# Side-chain changes in a minibinder against a Spiroplasma pseudouridine synthase

The target is a pseudouridine synthase from an unclassified Spiroplasma.

Target sequence: MKKERLQKIIAMRGYCSRRKAEQLILAGKVAVNEQIITELGFKVEVNAKITVNGELLPAEQENIYLAFNKPIGCITTSLDDPLGRKTVFDYLQDITVRIYPIGRLDYYTSGLLLLTNDGNFANLIMHPTHGINKVYEVAVKGKITFTTINNLLNGVLIDDDFLAKAVQVKLLRVNSKQQSYMLAITIQDGHNQQIRKMIKAINGKVLALKRVAVGILTLSGISEGHYRLLTNNEVKQLEIMAKKNNP

Starting binder sequence: DEESVDENVSLRLVRDKDGRVIAVLVKLNLDEDDDDWGDDHPNVQEIPLNLIKDGGKLTYIQEATDKDDNESEWQVTLTRKGDKVTAKARQVK

Structure prediction before any mutation:
Amino acid sequence: MKKERLQKIIAMRGYCSRRKAEQLILAGKVAVNEQIITELGFKVEVNAKITVNGELLPAEQENIYLAFNKPIGCITTSLDDPLGRKTVFDYLQDITVRIYPIGRLDYYTSGLLLLTNDGNFANLIMHPTHGINKVYEVAVKGKITFTTINNLLNGVLIDDDFLAKAVQVKLLRVNSKQQSYMLAITIQDGHNQQIRKMIKAINGKVLALKRVAVGILTLSGISEGHYRLLTNNEVKQLEIMAKKNNP
Amino acid sequence: DEESVDENVSLRLVRDKDGRVIAVLVKLNLDEDDDDWGDDHPNVQEIPLNLIKDGGKLTYIQEATDKDDNESEWQVTLTRKGDKVTAKARQVK
Repeated sequence: MKKERLQKIIAMRGYCSRRKAEQLILAGKVAVNEQIITELGFKVEVNAKITVNGELLPAEQENIYLAFNKPIGCITTSLDDPLGRKTVFDYLQDITVRIYPIGRLDYYTSGLLLLTNDGNFANLIMHPTHGINKVYEVAVKGKITFTTINNLLNGVLIDDDFLAKAVQVKLLRVNSKQQSYMLAITIQDGHNQQIRKMIKAINGKVLALKRVAVGILTLSGISEGHYRLLTNNEVKQLEIMAKKNNP
Repeated sequence: DEESVDENVSLRLVRDKDGRVIAVLVKLNLDEDDDDWGDDHPNVQEIPLNLIKDGGKLTYIQEATDKDDNESEWQVTLTRKGDKVTAKARQVK
């Protein structure tokens, strides 16, 4: 029978961080099999009955995987924001388990954001080793030419040392009256503000930016500010895609 | 210059200094006897050729304005074979 440190089990069950669990244990707020435990590092069976602040902590949390259509004007971090800005979690208040975003979208960037409580899945998807295709729709003001498309595909230097390349660029819409374009740009990496910096490097201005796909996942069926659960097949397909990049 | 297969749209090839085709001008034929292909023409759009894979197609929305200031949206499909491009356009708004 596997035994683990009590603070690790509390964190594994999704109640709080391991450090916060230690504070609760020391404060006498944690009971195991109805006996209060204050010893850090106390080992219990992983399926033990645990209460925190008198509330039963479920023995296991079912893994959950969300596709969220993020609106502009909210941040993706779970950390306290000193400016008190709206977060993606303000749109997910009916989710009772602790989840966290896989990667991030900027305050003014909208679109597809994944969230999960499965740390292994998150690490697999998020790691910089050969990423899953990410497709962005970007509204660009400026002249789009053969040369600027070549520069996006062959690479533009951003942040003085990162050569950022688009895997694919598609034209979706032109507004000749306003000299603006809607492009679909596919990248496989996730450098900070990469699309915005790439467009700036070709002397364009980003008017709007939306992530519309991550691997096989799209925004189909998901209204802005809403989410859906991933299917088991979608989770498996994303895992397969990420693992193909591991020799 | 290049004959379109569709009366709604006309094409002209753009070449670099070495004579290589690098883009196509796509003009929506909204107004009779309009021979203007200028950079600021509301119904002319320059499409980089490398957005169209050789042997492939590109479909996009081109917004247009006629002489009476009526706005429209047109689905344009460009088909590429080497340095040759043909076009079809249909109004969707």

All structures and binding effects described here come from computation, and none has been measured.

## 1. I61L

The I61L variant is predicted to bind the target far more weakly than the parent sequence, which at this stage is the starting design, and it is dropped. Ile61 lies in the binder's fourth strand, where its backbone hydrogen-bonds to the backbone of target Leu172 and Val174 and the residue rests against target Arg173. With leucine, the complex cannot be modelled reliably. Isoleucine branches at the β-carbon and favors an extended backbone, so leucine may be less able to hold the strand in shape for pairing.

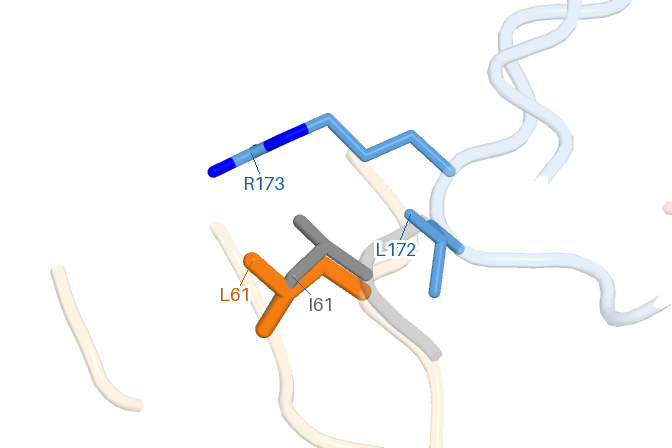
The I61L change beside target Leu172 and Arg173, with the old side chain in gray, the new one in orange and target residues in blue. Throughout, dashed lines are the polar contacts of just the one model drawn; the text follows the consensus of the predictions, so the two can differ.

## 2. Q45R

For Q45R, the predicted effect on binding is strongly unfavorable, and the change is discarded. Gln45, in the binder's third strand, lies against target Val174 and Tyr181 and hydrogen-bonds to target Ser176 and Tyr181. The arginine variant has no dependable binding arrangement. A neutral amide can both donate and accept hydrogen bonds, whereas arginine is longer and only donates. Its positive charge may also be unwelcome near target Lys177.

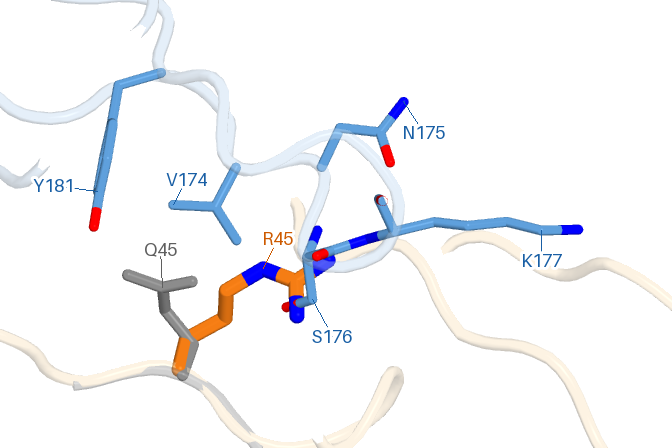
Q45R laid onto the parent's pose, with target Val174, Asn175, Ser176, Lys177 and Tyr181.

## 3. I61M

As long as I61M is included, the binder is expected to underperform the parent sequence, so Ile61 stays. Methionine preserves the backbone bonds to target Leu172 and Val174 and the contact with target Arg173. Elsewhere, binder Asn50 loses its hydrogen bond to target Asn150, although that need not be the cause. The penalty is smaller than with leucine, but both replacements lack a β-branch, which suggests that isoleucine's shape matters beyond its hydrophobicity.

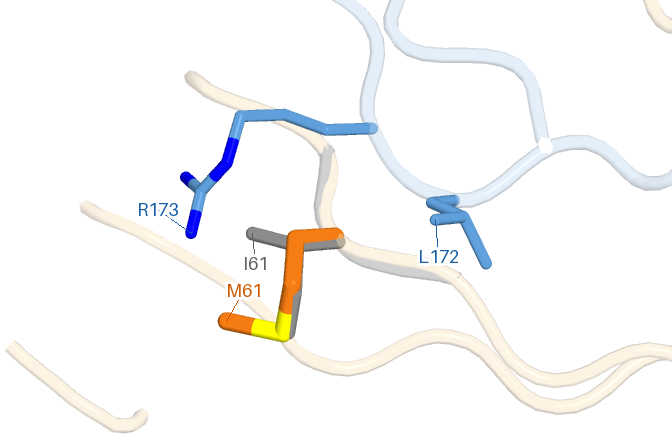
The I61M change with target Leu172 and Arg173.

## 4. Q62R

Carrying Q62R, the binder is predicted to be much weaker than the parent sequence, and the change is set aside. Gln62 continues the binder's fourth strand and leans on the hydrophobic Val174 of the target. Once arginine takes its place, no trustworthy complex emerges. A bulky cation is plausibly a poor neighbor for that valine, particularly on a target segment that already carries Arg173 and Lys177.

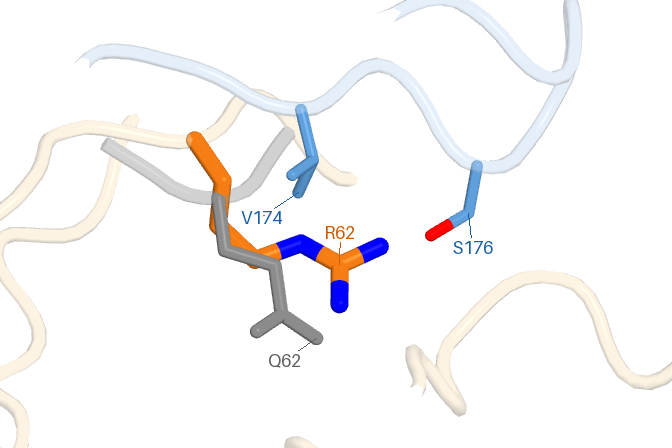
Q62R laid onto the parent's pose, with target Val174 and Ser176.

## 5. T65E

As a variant of the parent sequence, T65E is a stronger binder in the prediction, and it becomes the new parent. Thr65, further along the binder's fourth strand, only grazes target Lys177. Glutamate reaches farther and brings a negative charge, forming a salt bridge with the lysine that probably accounts for the gain. The improvement comes even though binder Ile47 loses contact with target Leu171 and binder Asn50 loses its bond to target Asn150, so neither interaction appears essential.

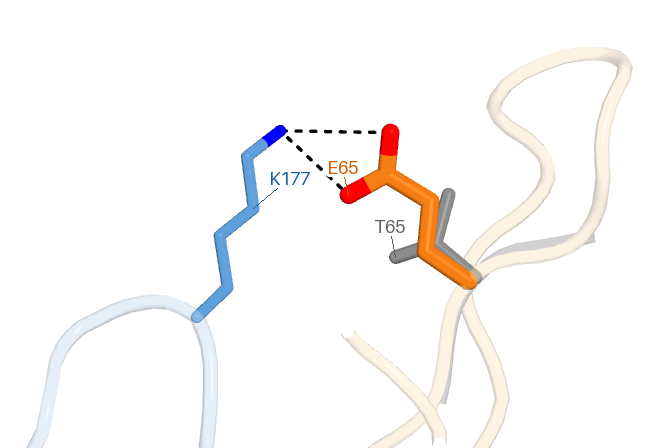
The T65E change with target Lys177.

## 6. Y60F

The Y60F variant is modelled as binding far less tightly than the parent sequence, which now contains Glu65, and it is not kept. Tyr60, in the binder's fourth strand, spreads across target Leu171, Leu172 and Val174. Phenylalanine retains only the Leu171 contact, and the binder sits differently on the target. The residues differ by just a hydroxyl, so that group may help to position the ring, although no hydrogen bond from it to the target is seen.

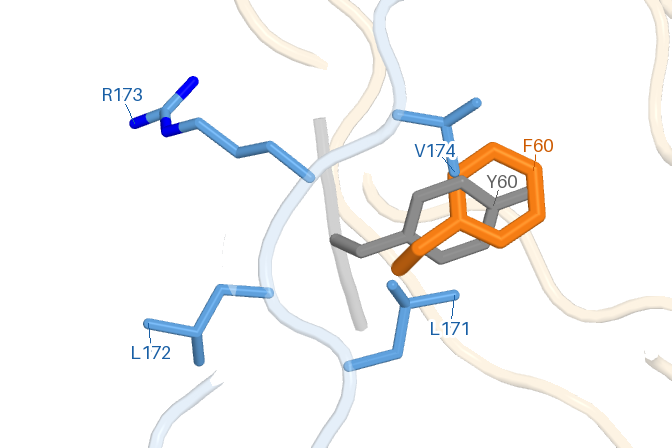
The Y60F change with target Leu171, Leu172, Arg173 and Val174.

## 7. V44Y

The V44Y variant is dropped, since its computed binding is far worse than that of the parent sequence. Val44, in the binder's third strand, makes a backbone hydrogen bond to target Ser176, whereas Tyr44 has no lasting contact with the target. Either residue could supply the backbone bond, so the side chain presumably acts indirectly, perhaps because a large ring disturbs local packing that suits the compact valine.

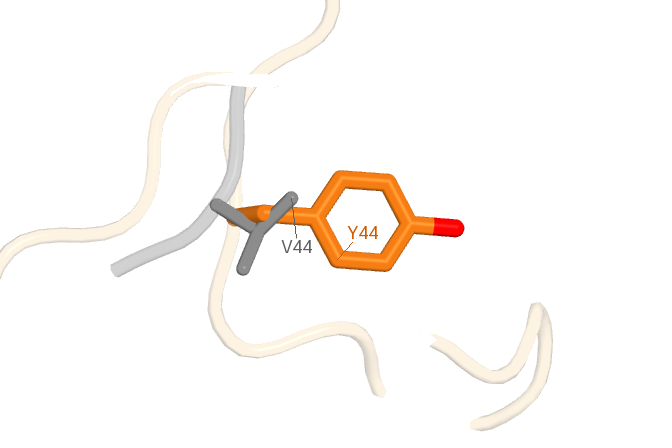
The V44Y change, with no target residue near enough to be drawn.

## 8. P48Q

The predicted effect of P48Q on binding is unfavorable, and proline is retained. Pro48, in the binder's third strand, nestles against target Ile144, Thr145, Phe146 and Ile149, where a loop leads into a helix. Glutamine leaves this largely hydrophobic patch and merely brushes target Tyr181 as the binder shifts.

Binder Ile22 also parts from target Phe146, Gln45 from target Val174, and Val44 from its bond to target Ser176. New hydrogen bonds link the backbones of binder His41 and Val44 to target Lys177, and binder Gln45 to the backbone of target Ser176, but they evidently do not compensate. The rigid, nonpolar proline ring seems to seat the binder in a way that a flexible amide cannot.

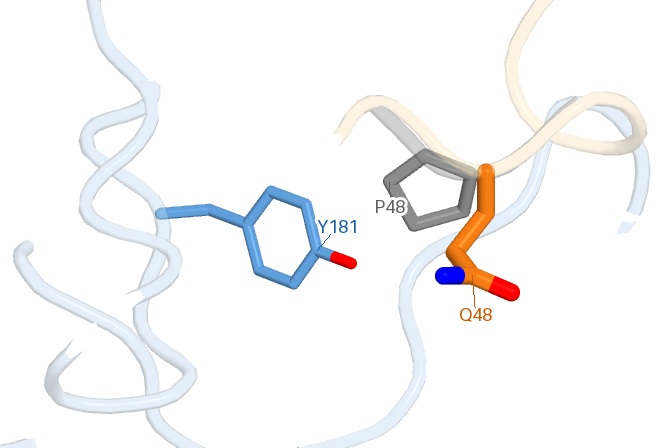
P48Q with target Tyr181, the parent binder being laid onto the new pose.

## 9. N50S and L51K

With N50S and L51K included together, the binder is expected to fall far short of the parent sequence, and neither change is carried forward. Both positions lie in a binder loop. Asn50 hydrogen-bonds to the backbone of target Phe146 and touches Phe146 and Ile149, while Leu51 makes hydrophobic contact with target Ile149 and Val169. The variant cannot be placed on the target with any certainty. Serine may be too short to replace asparagine, and lysine would bring a charge to a nonpolar surface, but their separate effects cannot be told apart.

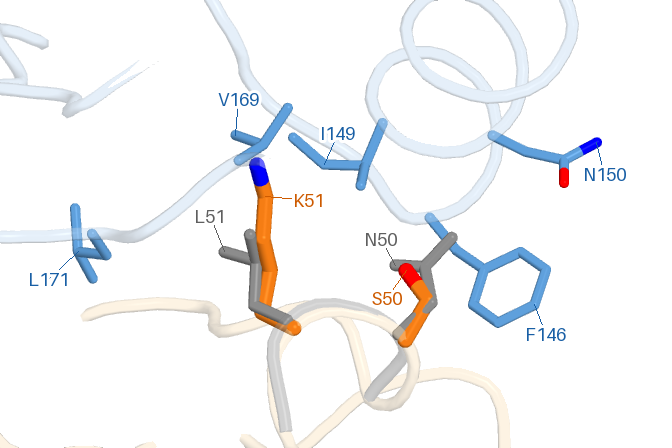
N50S and L51K laid onto the parent's pose, with target Phe146, Ile149, Asn150, Val169 and Leu171.

## 10. K57S

Carrying K57S, the binder is predicted to be stronger than the parent sequence, and the change joins T65E in the new parent. Position 57 belongs to the binder's fourth strand, but neither lysine nor serine keeps in touch with the target, so the contacts do not explain the gain. One possibility is that removing a positive charge eases the approach to a basic target surface.

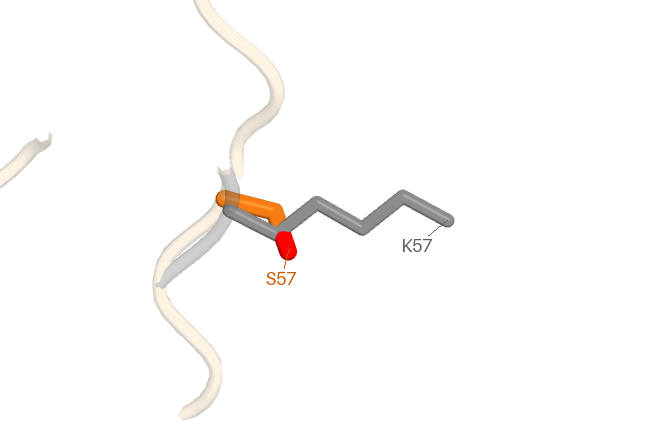
The K57S change, with no target residue near enough to be drawn.

## 11. N50H and E73K

The variant combining N50H and E73K is a much weaker binder in the prediction, and it is discarded. In the parent sequence, Asn50 bonds to the backbone of target Phe146 and rests on Phe146 and Ile149, while Glu73, in the binder's fifth strand, forms a salt bridge with target Arg173. The variant yields no credible complex. Lysine would turn that attraction into repulsion, and a histidine ring may fit poorly where the amide sat. Either change, or both, could be responsible.

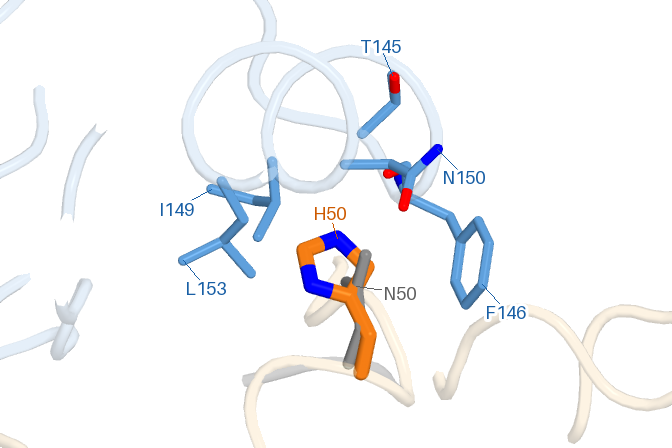
N50H laid onto the parent's pose, with target Thr145, Phe146, Ile149, Asn150 and Leu153.

## 12. Y60F

Made this time on the parent sequence containing Ser57 and Glu65, the Y60F variant is computed to bind far less tightly, and it is again rejected. Here phenylalanine keeps the tyrosine's contacts with target Leu171, Leu172 and Val174. The lost contacts in variant 6 therefore cannot be the whole explanation. The preference for the hydroxyl holds in both backgrounds, but its structural basis remains unclear.

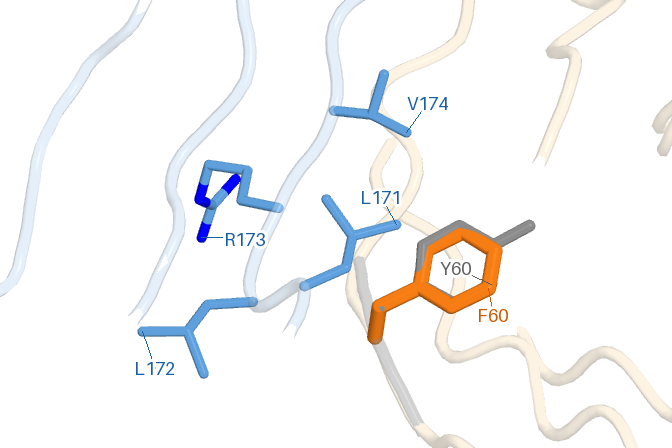
Y60F in the later background, with target Leu171, Leu172, Arg173 and Val174.

## 13. V44Y and L58W

The variant with V44Y and L58W is predicted to bind the target far worse than the parent sequence, so both changes are dropped. Leu58, in the binder's fourth strand, touches target Leu171, and the larger tryptophan reaches target Lys170 as well. Binder Asn50 regains its bond to target Asn150, but Tyr60 loses contact with target Leu171, possibly crowded by the new ring.

Tyr44 now keeps the backbone bond to target Ser176, so retaining that bond is not enough to rescue the variant. Because V44Y alone carries a large penalty, this result says little about L58W by itself.

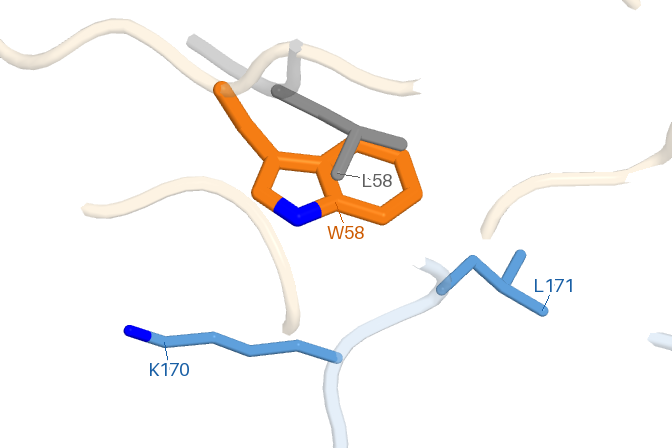
The L58W change with target Lys170 and Leu171.

## 14. N50Q

The predicted effect of N50Q on binding is neutral, and the parent sequence keeps Asn50. Glutamine preserves the hydrogen bond to the backbone of target Phe146 and the contacts with Phe146 and Ile149, and it adds a bond to target Asn150. This binder loop thus accommodates an amide of either length. The extra bond brings no evident benefit, perhaps because it competes with water or restrains a more flexible side chain.

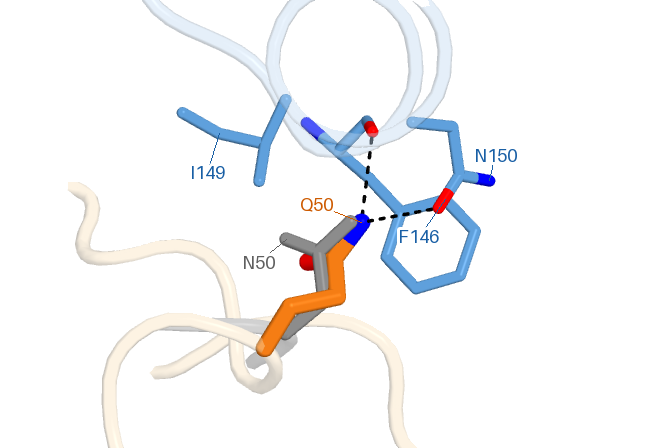
The N50Q change with target Phe146, Ile149 and Asn150.

## 15. K17D and Q75E

As long as K17D and Q75E are both included, the binder is expected to outperform the parent sequence, and the pair is carried forward. Position 17 is in a binder loop and position 75 in its fifth strand, and neither has a persistent target contact before or after the change. Elsewhere, the backbone of binder His41 gains a hydrogen bond to target Ser176, while binder Gln45 loses its own bond to that serine. This exchange offers no clear explanation. Both changes make the binder more negative, which may favor long-range attraction, but neither can be credited individually.

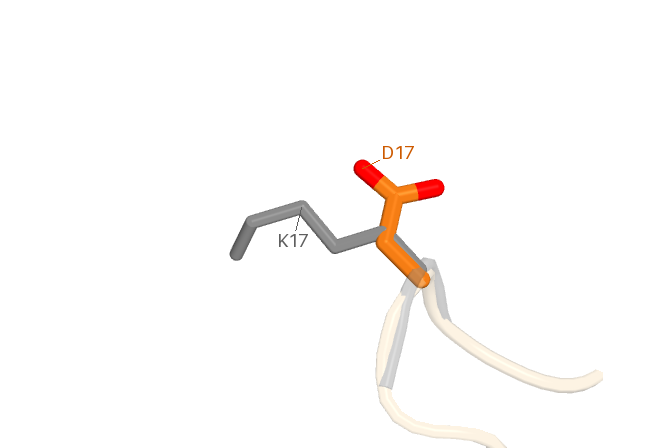
The K17D change, with no target residue near enough to be drawn.

## 16. Q62M

Carrying Q62M, the binder is predicted to bind about as well as the parent sequence, and the change is not adopted. Methionine lies against target Val174 just as glutamine does. Binder Gln45 recovers its bond to target Ser176 and binder His41 loses its own. Taken with Q62R, this suggests that position 62 accepts an uncharged side chain of roughly glutamine's size, polar or not, while arginine's charge or reach is poorly tolerated.

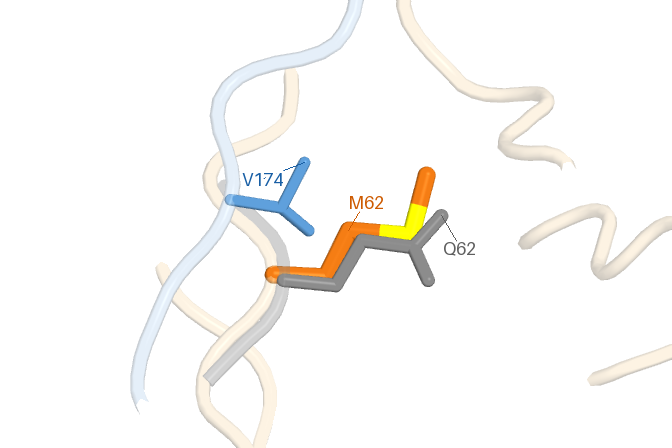
The Q62M change with target Val174.

## What the target favors in a binder

The best design is variant 15, which carries K17D, K57S, T65E and Q75E. It is predicted to bind far better than the starting design, and its interface is modelled with confidence.

Final binder sequence: DEESVDENVSLRLVRDDDGRVIAVLVKLNLDEDDDDWGDDHPNVQEIPLNLIKDGGSLTYIQEAEDKDDNESEWEVTLTRKGDKVTAKARQVK

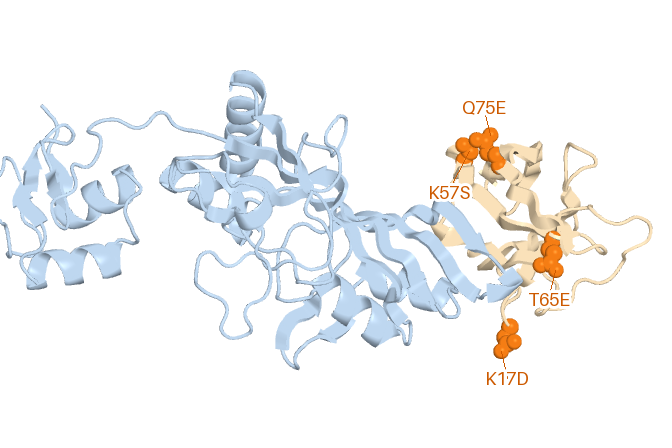
The whole final complex, with the target in pale blue, the binder in pale orange and the side chains that differ from the start as orange spheres.

The predictions favor a binder strand that pairs with the target's backbone at Leu172 and Val174, through binder Ile61 and Glu63. They prefer β-branched isoleucine at position 61, tyrosine with its hydroxyl at 60, and a medium-sized neutral residue at 62. Beside this strand, compact Val44 and the amide of Gln45 suit the region around target Ser176 and Tyr181.

On the hydrophobic patch around target Phe146 and Ile149, the predictions favor proline at binder position 48 and either asparagine or glutamine at 50. Binder Ile22, Leu51 and Leu58 supply further nonpolar contacts, although their individual contributions are not isolated.

Acidic side chains complement the target's basic ones, with binder Glu63 and Glu73 meeting Arg173 and Glu65 meeting Lys177. Every retained change makes the binder more negative, and every variant that adds a lysine or arginine is predicted to bind far worse. The predictions therefore argue against new positive charge at this interface, against a bulky ring at position 44, and against even conservative replacements of Tyr60 and Ile61.